Student: What surface does the binder cover on this bacterial DUF4375 domain-containing protein?

Target sequence: MNFFLFLFLFQDNNSIDKIDVREMYQEATSNEKACVVLYELLKNDSTIDLFSSKSAFYGGALSLMANYSKNPLKKLMYTKQADQVLDQSVNMDPKNFDARTLRILFNSKVPSVFSNKSELKEDLYVFNQLNKSLSKTSIYNEWIISIINEVQTNPAP

Starting binder: MSEETREALLEFVESFFGDGDDPVYSKEALREAIAEFYEEEEDDEDFESMKDFIELLEEILDE

Co-folded model of the target and the binder:
Amino acid sequence: MNFFLFLFLFQDNNSIDKIDVREMYQEATSNEKACVVLYELLKNDSTIDLFSSKSAFYGGALSLMANYSKNPLKKLMYTKQADQVLDQSVNMDPKNFDARTLRILFNSKVPSVFSNKSELKEDLYVFNQLNKSLSKTSIYNEWIISIINEVQTNPAP
Amino acid sequence: MSEETREALLEFVESFFGDGDDPVYSKEALREAIAEFYEEEEDDEDFESMKDFIELLEEILDE
């Protein structure tokens, strides 16, 4: 089953859940077509502003769209949109794991002129507290944690 | 536009459209990026988010 057909079968706004979006985001980090599909799905989700995790993954998708874009104006547009959406996601639920982790990645990977170092310090503090409270973690959570640890020890070139 | 805004805009342009020669940026590359942006962005929300910034860039191109 091709990726577009798969998403078409699950393209019910009320049926999109946190687990499905996490798997799509993970795929999107290495697959531009998957990123475009995720971006379009979340952009057209009428409930995006009601759920911190959905907003966070929309911000993550926008960050990836910026990375994949070749036109610098598109890169700038997506970067500005990602910043706004990630800020909104954290404001909606400051203890949301997805919002904090995705904003850490954003501020760790954008050029330093766009990076909010004060936000990054706050997000890392909250992330560390959330990590301490996890008795068991999902495969996705272990993956995103390992990416954050990698980025913090090996800053962008 | 204010001189402060103009200086920030030139720093952006040189970072993304410069060819590495000091202090040159490629007006042709900037024109191509703007034309491509207008051609590809049919979403009114995305277009409006960038409209003011692109108008400032076009002012620099006319200098």

Tutor: The 63-residue minibinder lays three helices over a mostly helical patch. The target's Pro72, Leu73, Leu76 and Met77 form a hydrophobic centre, bordered by polar Asn71, Lys74 and Gln81. All structures and binding outcomes here are predicted, not measured. Each variant is compared with the reference, the best design so far.

Student: Any binding benefit from E36T+E41M?

Tutor: No predicted benefit, no harm. In the binder's second helix, Thr36 only grazes the target's Asn71, as Glu36 does. Met41 lies against the target's Lys74 and Met77, where Glu41 hardly reaches Met77, but the salt bridge from binder Asp43 to target Lys43 disappears. These differences may offset each other. The start remains the reference.

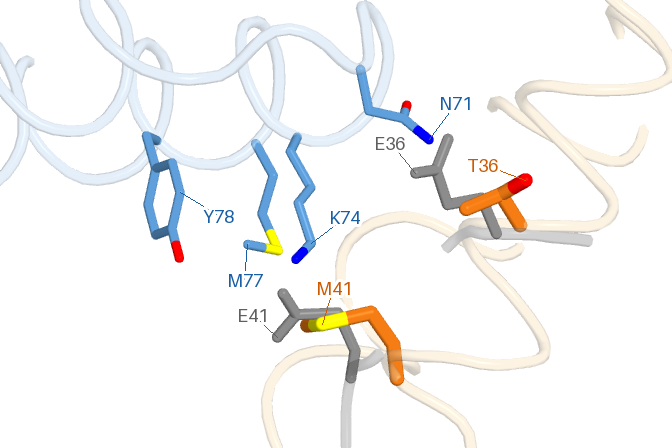
E36T+E41M, with old side chains gray, new ones orange, and the target's Asn71, Lys74, Met77 and Tyr78 blue. Here and below, any dashes link polar atoms that lie close in one sampled model; the discussion ignores those that don't recur across predictions.

Student: Gain, loss or no change from A33I+D43Y+F53W?

Tutor: A predicted loss, with no reliable placement of the binder. In the reference, Ala33 makes a backbone hydrogen bond to the target's Asn71, loop residue Asp43 pairs with target Lys43, and third-helix Phe53 covers target Leu73 and Leu76. All three replacements are bulkier and one removes a charge, so crowding or the missing salt bridge could be responsible.

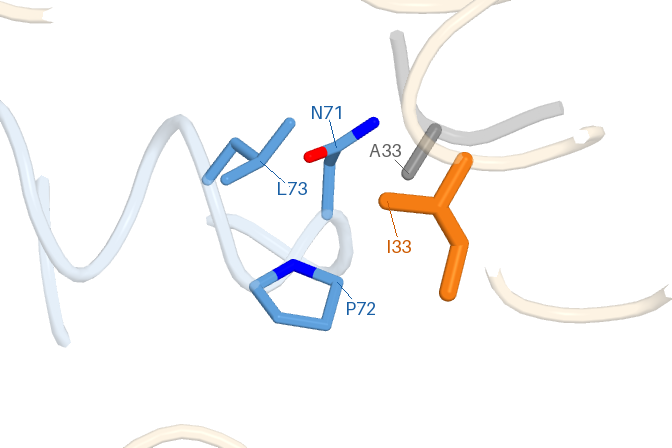
A33I beside the target's Asn71, Pro72 and Leu73.

Student: Summarise the binding consequence of F37I.

Tutor: Reduced binding is predicted. Phe37, in the second helix, spans the target's Leu73, Lys74 and Met77, and with isoleucine the binder finds no convincing position. Hydrophobicity alone seems insufficient: a shorter, branched side chain probably cannot cover what the flat ring does.

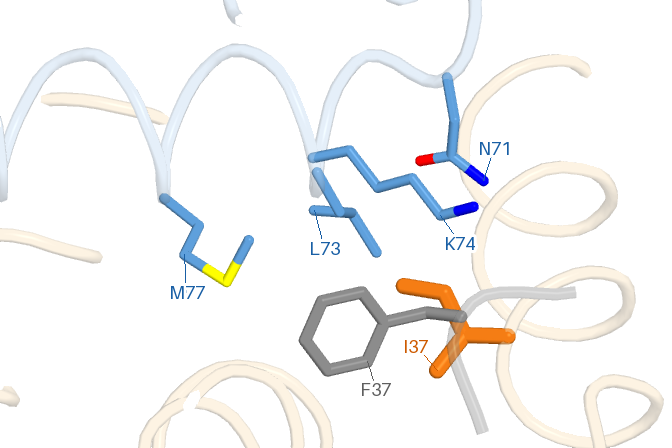
F37I among the target's Asn71, Leu73, Lys74 and Met77.

Student: Is E36D likely to be harmful to binding?

Tutor: No, likely neutral. The shorter acid still just brushes the target's Asn71. Elsewhere, binder Ser15, Phe16 and Glu41 pick up target Pro111, Lys75 and Met77 respectively, without a predicted advantage. Position 36 looks tolerant, and the reference stands.

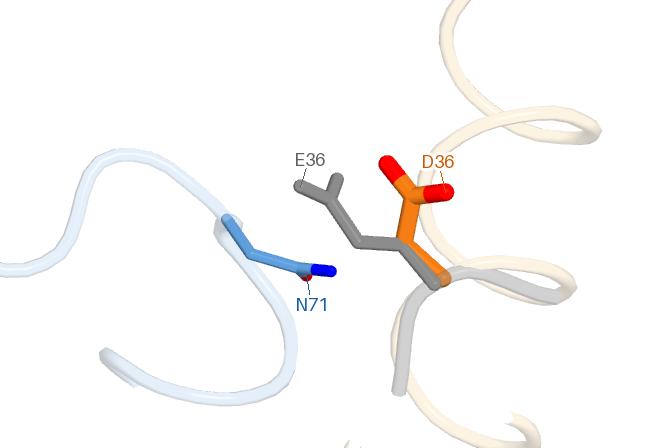
E36D near the target's Asn71.

Student: Does A33T bring any benefit?

Tutor: None. It's a predicted liability, and the binding arrangement becomes uncertain. Ala33 bonds to the target's Asn71 through its backbone, which requires a close approach. Threonine, like the earlier isoleucine, branches right beside the backbone and may obstruct that approach or strain the helix.

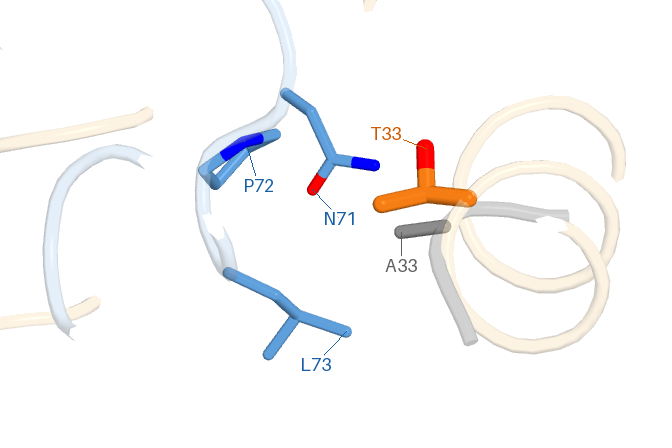
A33T next to the target's Asn71, Pro72 and Leu73.

Student: Gain, loss or no change from F12L+I34L+M50Y?

Tutor: A large predicted loss, leaving no trustworthy complex. Each helix has a hydrophobic contact altered: in the reference, Phe12 meets the target's Leu76, Ile34 meets Leu73, and Met50 reaches Leu73, Leu76 and Met77. A rigid tyrosine may fit poorly where flexible methionine nestles, but the three changes cannot be separated.

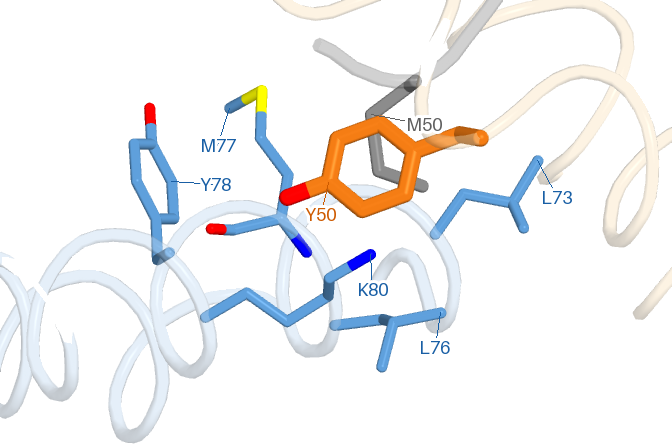
M50Y facing the target's Leu73, Leu76, Met77 and Lys80.

Student: How would you summarise F16K+S49M?

Tutor: Essentially unaltered binding is predicted, though the binder shifts. First-helix Phe16 rests on the target's Pro72, whereas Lys16 merely skims Lys75. Third-helix Met49 lies along target Lys80 and Gln81, where serine hardly touches the surface.

Binder Glu36 gains a hydrogen bond to Asn71, and Ile54 and Leu57 reach Leu73, while Phe37 leaves Lys74 and the Asp43 salt bridge goes. The new contacts may compensate for the missing ring. Neither change is kept.

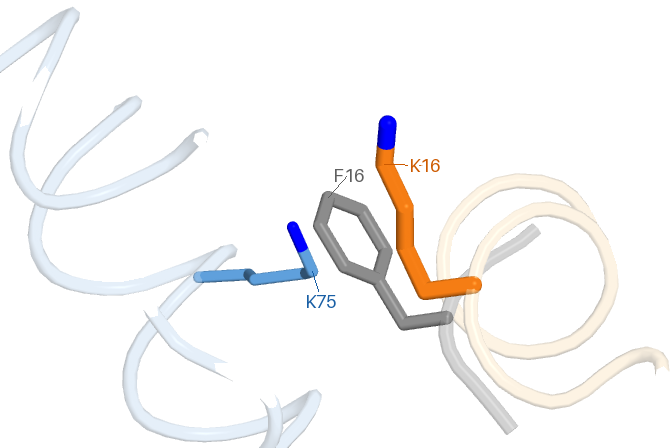
F16K near the target's Lys75, with the old binder laid onto the new pose.

Student: Is F16Y+I34M+F37V likely to be harmful?

Tutor: Yes, likely very harmful, and no dependable pose emerges. The original side chains cover the target's Pro72 (Phe16), Leu73 (Ile34), and Leu73, Lys74 and Met77 (Phe37). Valine is smaller still than the unfavorable isoleucine at 37, making it a plausible cause, though the other changes may contribute.

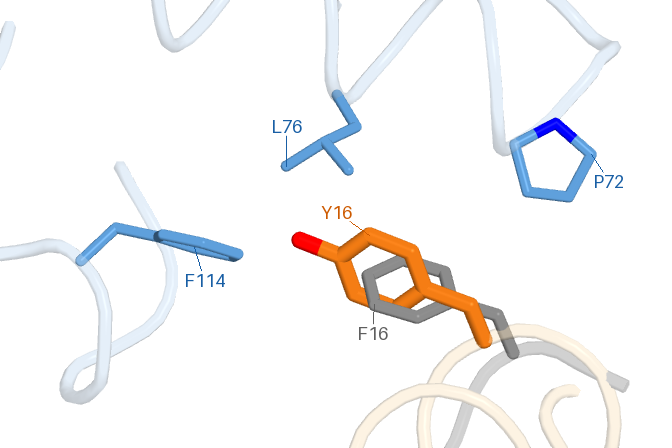
F16Y by the target's Pro72, Leu76 and Phe114, with the variant laid onto the earlier design's pose.

Student: Any binding benefit from A33P+E36T+D46L?

Tutor: None. It's a severe predicted liability, and the binder's position is unresolved. Proline could distort the second helix just where Ala33 bonds to the target's Asn71. Leucine cannot reproduce the side-chain hydrogen bonding of Asp46, which sits against target Met77 and bonds to Gln81. Thr36, already seen in a neutral variant, is less suspect.

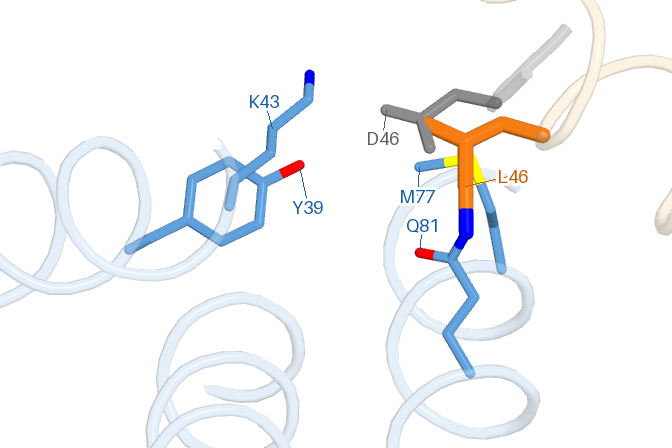
D46L among the target's Tyr39, Lys43, Met77 and Gln81.

Student: Gain, loss or no change from L9E?

Tutor: A predicted gain. Leu9, in the first helix, has no consistent contact with the target, whereas Glu9 forms a salt bridge with its Lys80. Binder Tyr25 also reaches Pro72, and Ile54 reaches Leu73. The charge pair plausibly secures the edge of the hydrophobic patch. This becomes the reference.

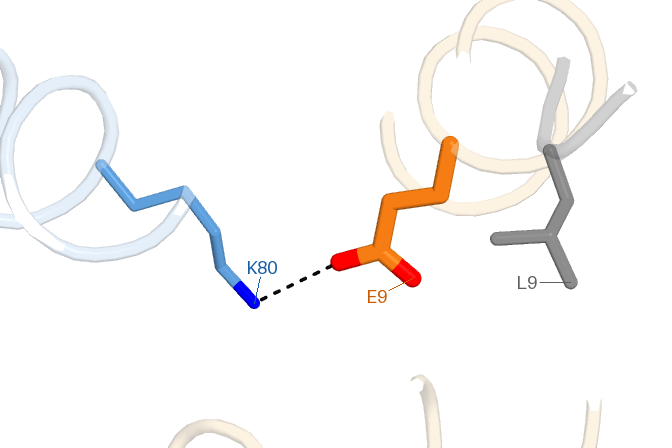
L9E and the target's Lys80, with the old binder laid onto the new pose.

Student: Summarise the consequence of adding S26D+E41F+D46S.

Tutor: Enhanced binding is predicted. In the current reference, Glu41 contacts the target's Met77 and forms a salt bridge with Lys74. Phe41 gives up that bridge but lies against both, and a ring suits methionine and lysine's hydrocarbon stem. Ser46 preserves aspartate's Met77 contact and Gln81 hydrogen bond. Loop position 26 stays off the target.

The first helix's contacts also change: Ala8 gains target Val113 as Glu11 loses it, Glu9 gains Leu76, and Phe12 trades Leu76 for Pro72, which binder Tyr25 leaves. No single change can take the credit, and all three enter the reference.

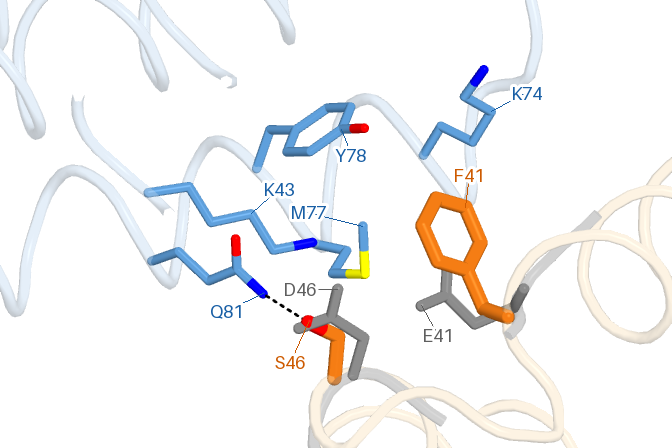
E41F and D46S beside the target's Lys74, Met77, Tyr78 and Gln81.

Student: Is F12V likely to hurt binding?

Tutor: Yes, likely harmful. Phe12 touches the target's Pro72, Lys75 and Phe114, while valine keeps only Phe114 of these and adds Leu76. Binder Ala8 loses Val113 and Glu9 loses Leu76, although Ile54 and Leu57 gain Leu73. The larger ring probably helps seat the first helix, so it stays.

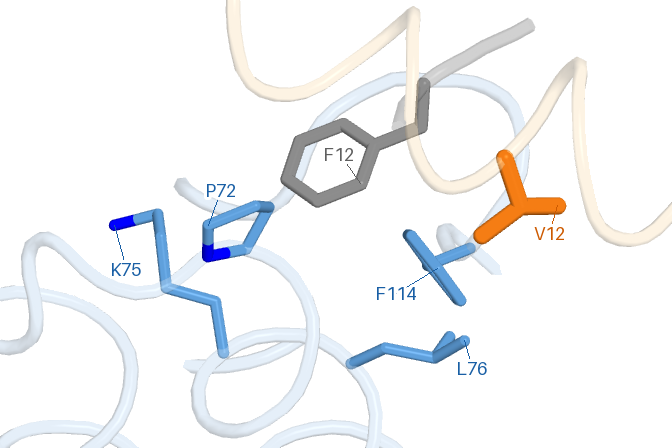
F12V among the target's Pro72, Lys75, Leu76 and Phe114.

Student: Any benefit from F37E+S46F?

Tutor: None. It's a major predicted liability, without a credible docked arrangement. Glutamate puts a charge where Phe37 covers the target's Leu73, Met77 and Lys74. Phenylalanine at 46 adds bulk against Met77 and removes the hydroxyl available to Gln81. Either could be costly.

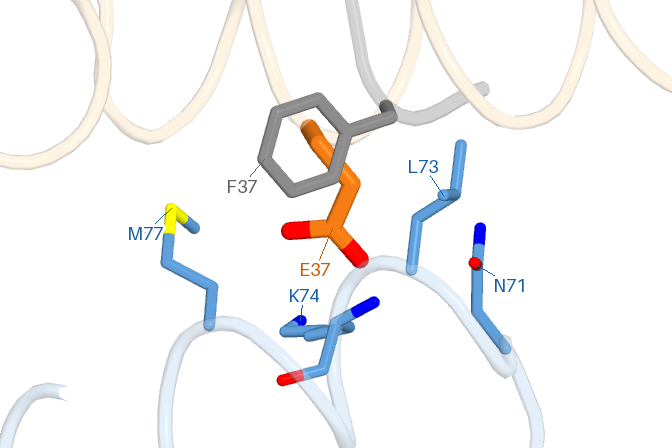
F37E facing the target's Asn71, Leu73, Lys74 and Met77.

Student: Gain, loss or no change from D52E+F53V?

Tutor: A predicted gain, and both third-helix changes join the reference. Neither acid at 52 holds a target contact. Phe53 lies on the target's Leu73 and Leu76, whereas Val53 only brushes Leu76, and binder Ala8 loses Phe114. The contacts don't explain the improvement. Glutamate's greater helix preference or relief of crowding might, but both are conjecture.

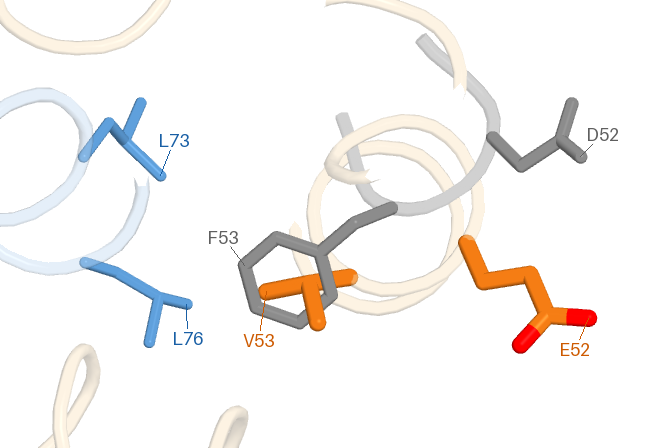
D52E+F53V with the target's Leu73 and Leu76.

Student: What is the binding consequence of D22P+E42G?

Tutor: Greatly reduced binding is predicted, with no well-defined pose. Both are binder loop residues without lasting target contacts, so lost contacts offer no direct explanation. Proline restricts a backbone and glycine loosens it, which may disturb how the helices are presented.

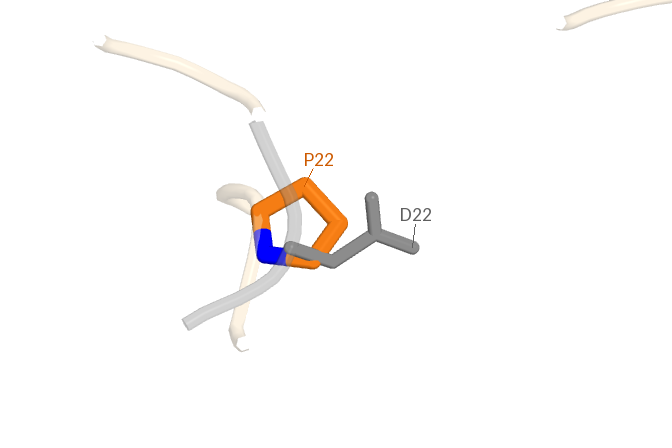
D22P, with the variant laid onto the earlier design's pose and no target residue close enough to draw.

Student: Is F16Q+D62A likely to be harmful?

Tutor: Yes, likely harmful. Phe16 now lies against the target's Pro72 and Lys75, and glutamine retains only Pro72. Position 62, near the binder's C-terminus, is off the interface either way. The missing ring is the likelier cause, though it isn't isolated.

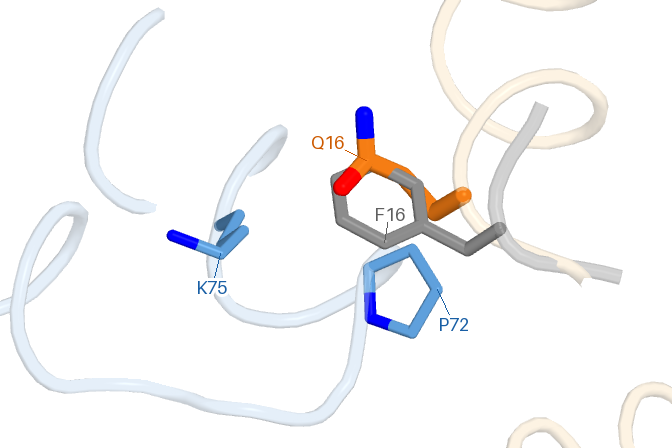
F16Q beside the target's Pro72 and Lys75.

Student: Any binding benefit from F16Q+E39A?

Tutor: None. It's a predicted liability too. Gln16 again keeps the target's Pro72 and loses Lys75, while second-helix position 39 makes no regular contact as either residue. The same result with a different companion points to F16Q. Lys16 was tolerated earlier, but alongside Met49 and in a shifted pose.

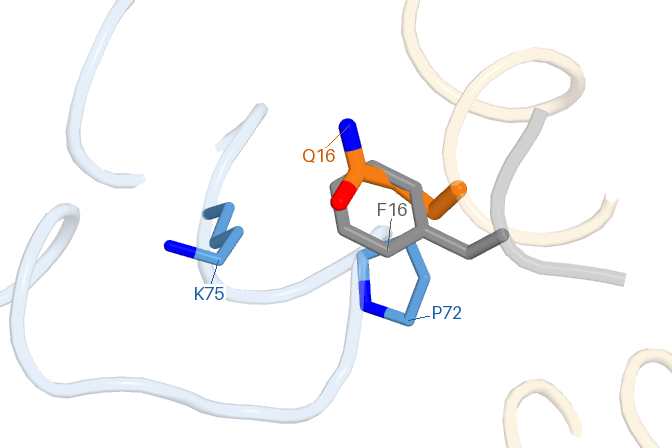
F16Q near the target's Pro72 and Lys75.

Student: Which design comes out best overall?

Tutor: The one carrying L9E+S26D+E41F+D46S+D52E+F53V. It is predicted to bind far better than the start, with a confidently modelled interface.

Final binder: MSEETREAELEFVESFFGDGDDPVYDKEALREAIAEFYEEFEDDESFESMKEVIELLEEILDE

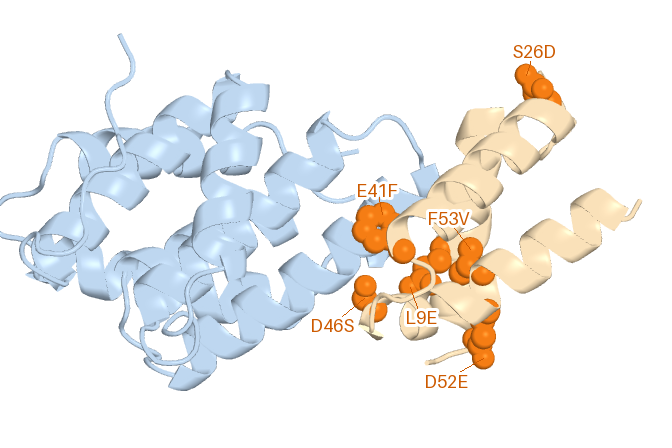
The final complex, with the target pale blue, the binder pale orange, and side chains that differ from the start as orange spheres.

Student: So what does this target want from a binder?

Tutor: The predictions favor hydrophobic cover over its Pro72, Leu73, Leu76 and Met77. The clearest needs are the binder's aromatic Phe37, across Leu73, Lys74 and Met77, and Phe12, by Lys75 and Phe114. Phe16 appears preferred over Pro72 and Lys75. Ile34, Phe41 and Met50 complete the cover, though none is tested alone, and position 53 needs no ring.

Around that centre, they favor acids facing the target's lysines, Glu9 for Lys80 and Glu40 for Lys74. They also favor a small Ala33, whose backbone meets Asn71, and a small hydrogen-bonding residue at 46 for Gln81.

They disfavor shrinking the rings at 12 and 37, glutamine at 16, and branching at 33. Less certainly, because these come in combinations, they also disfavor bulky hydrophobes at 46 and proline or glycine at loop positions 22 and 42.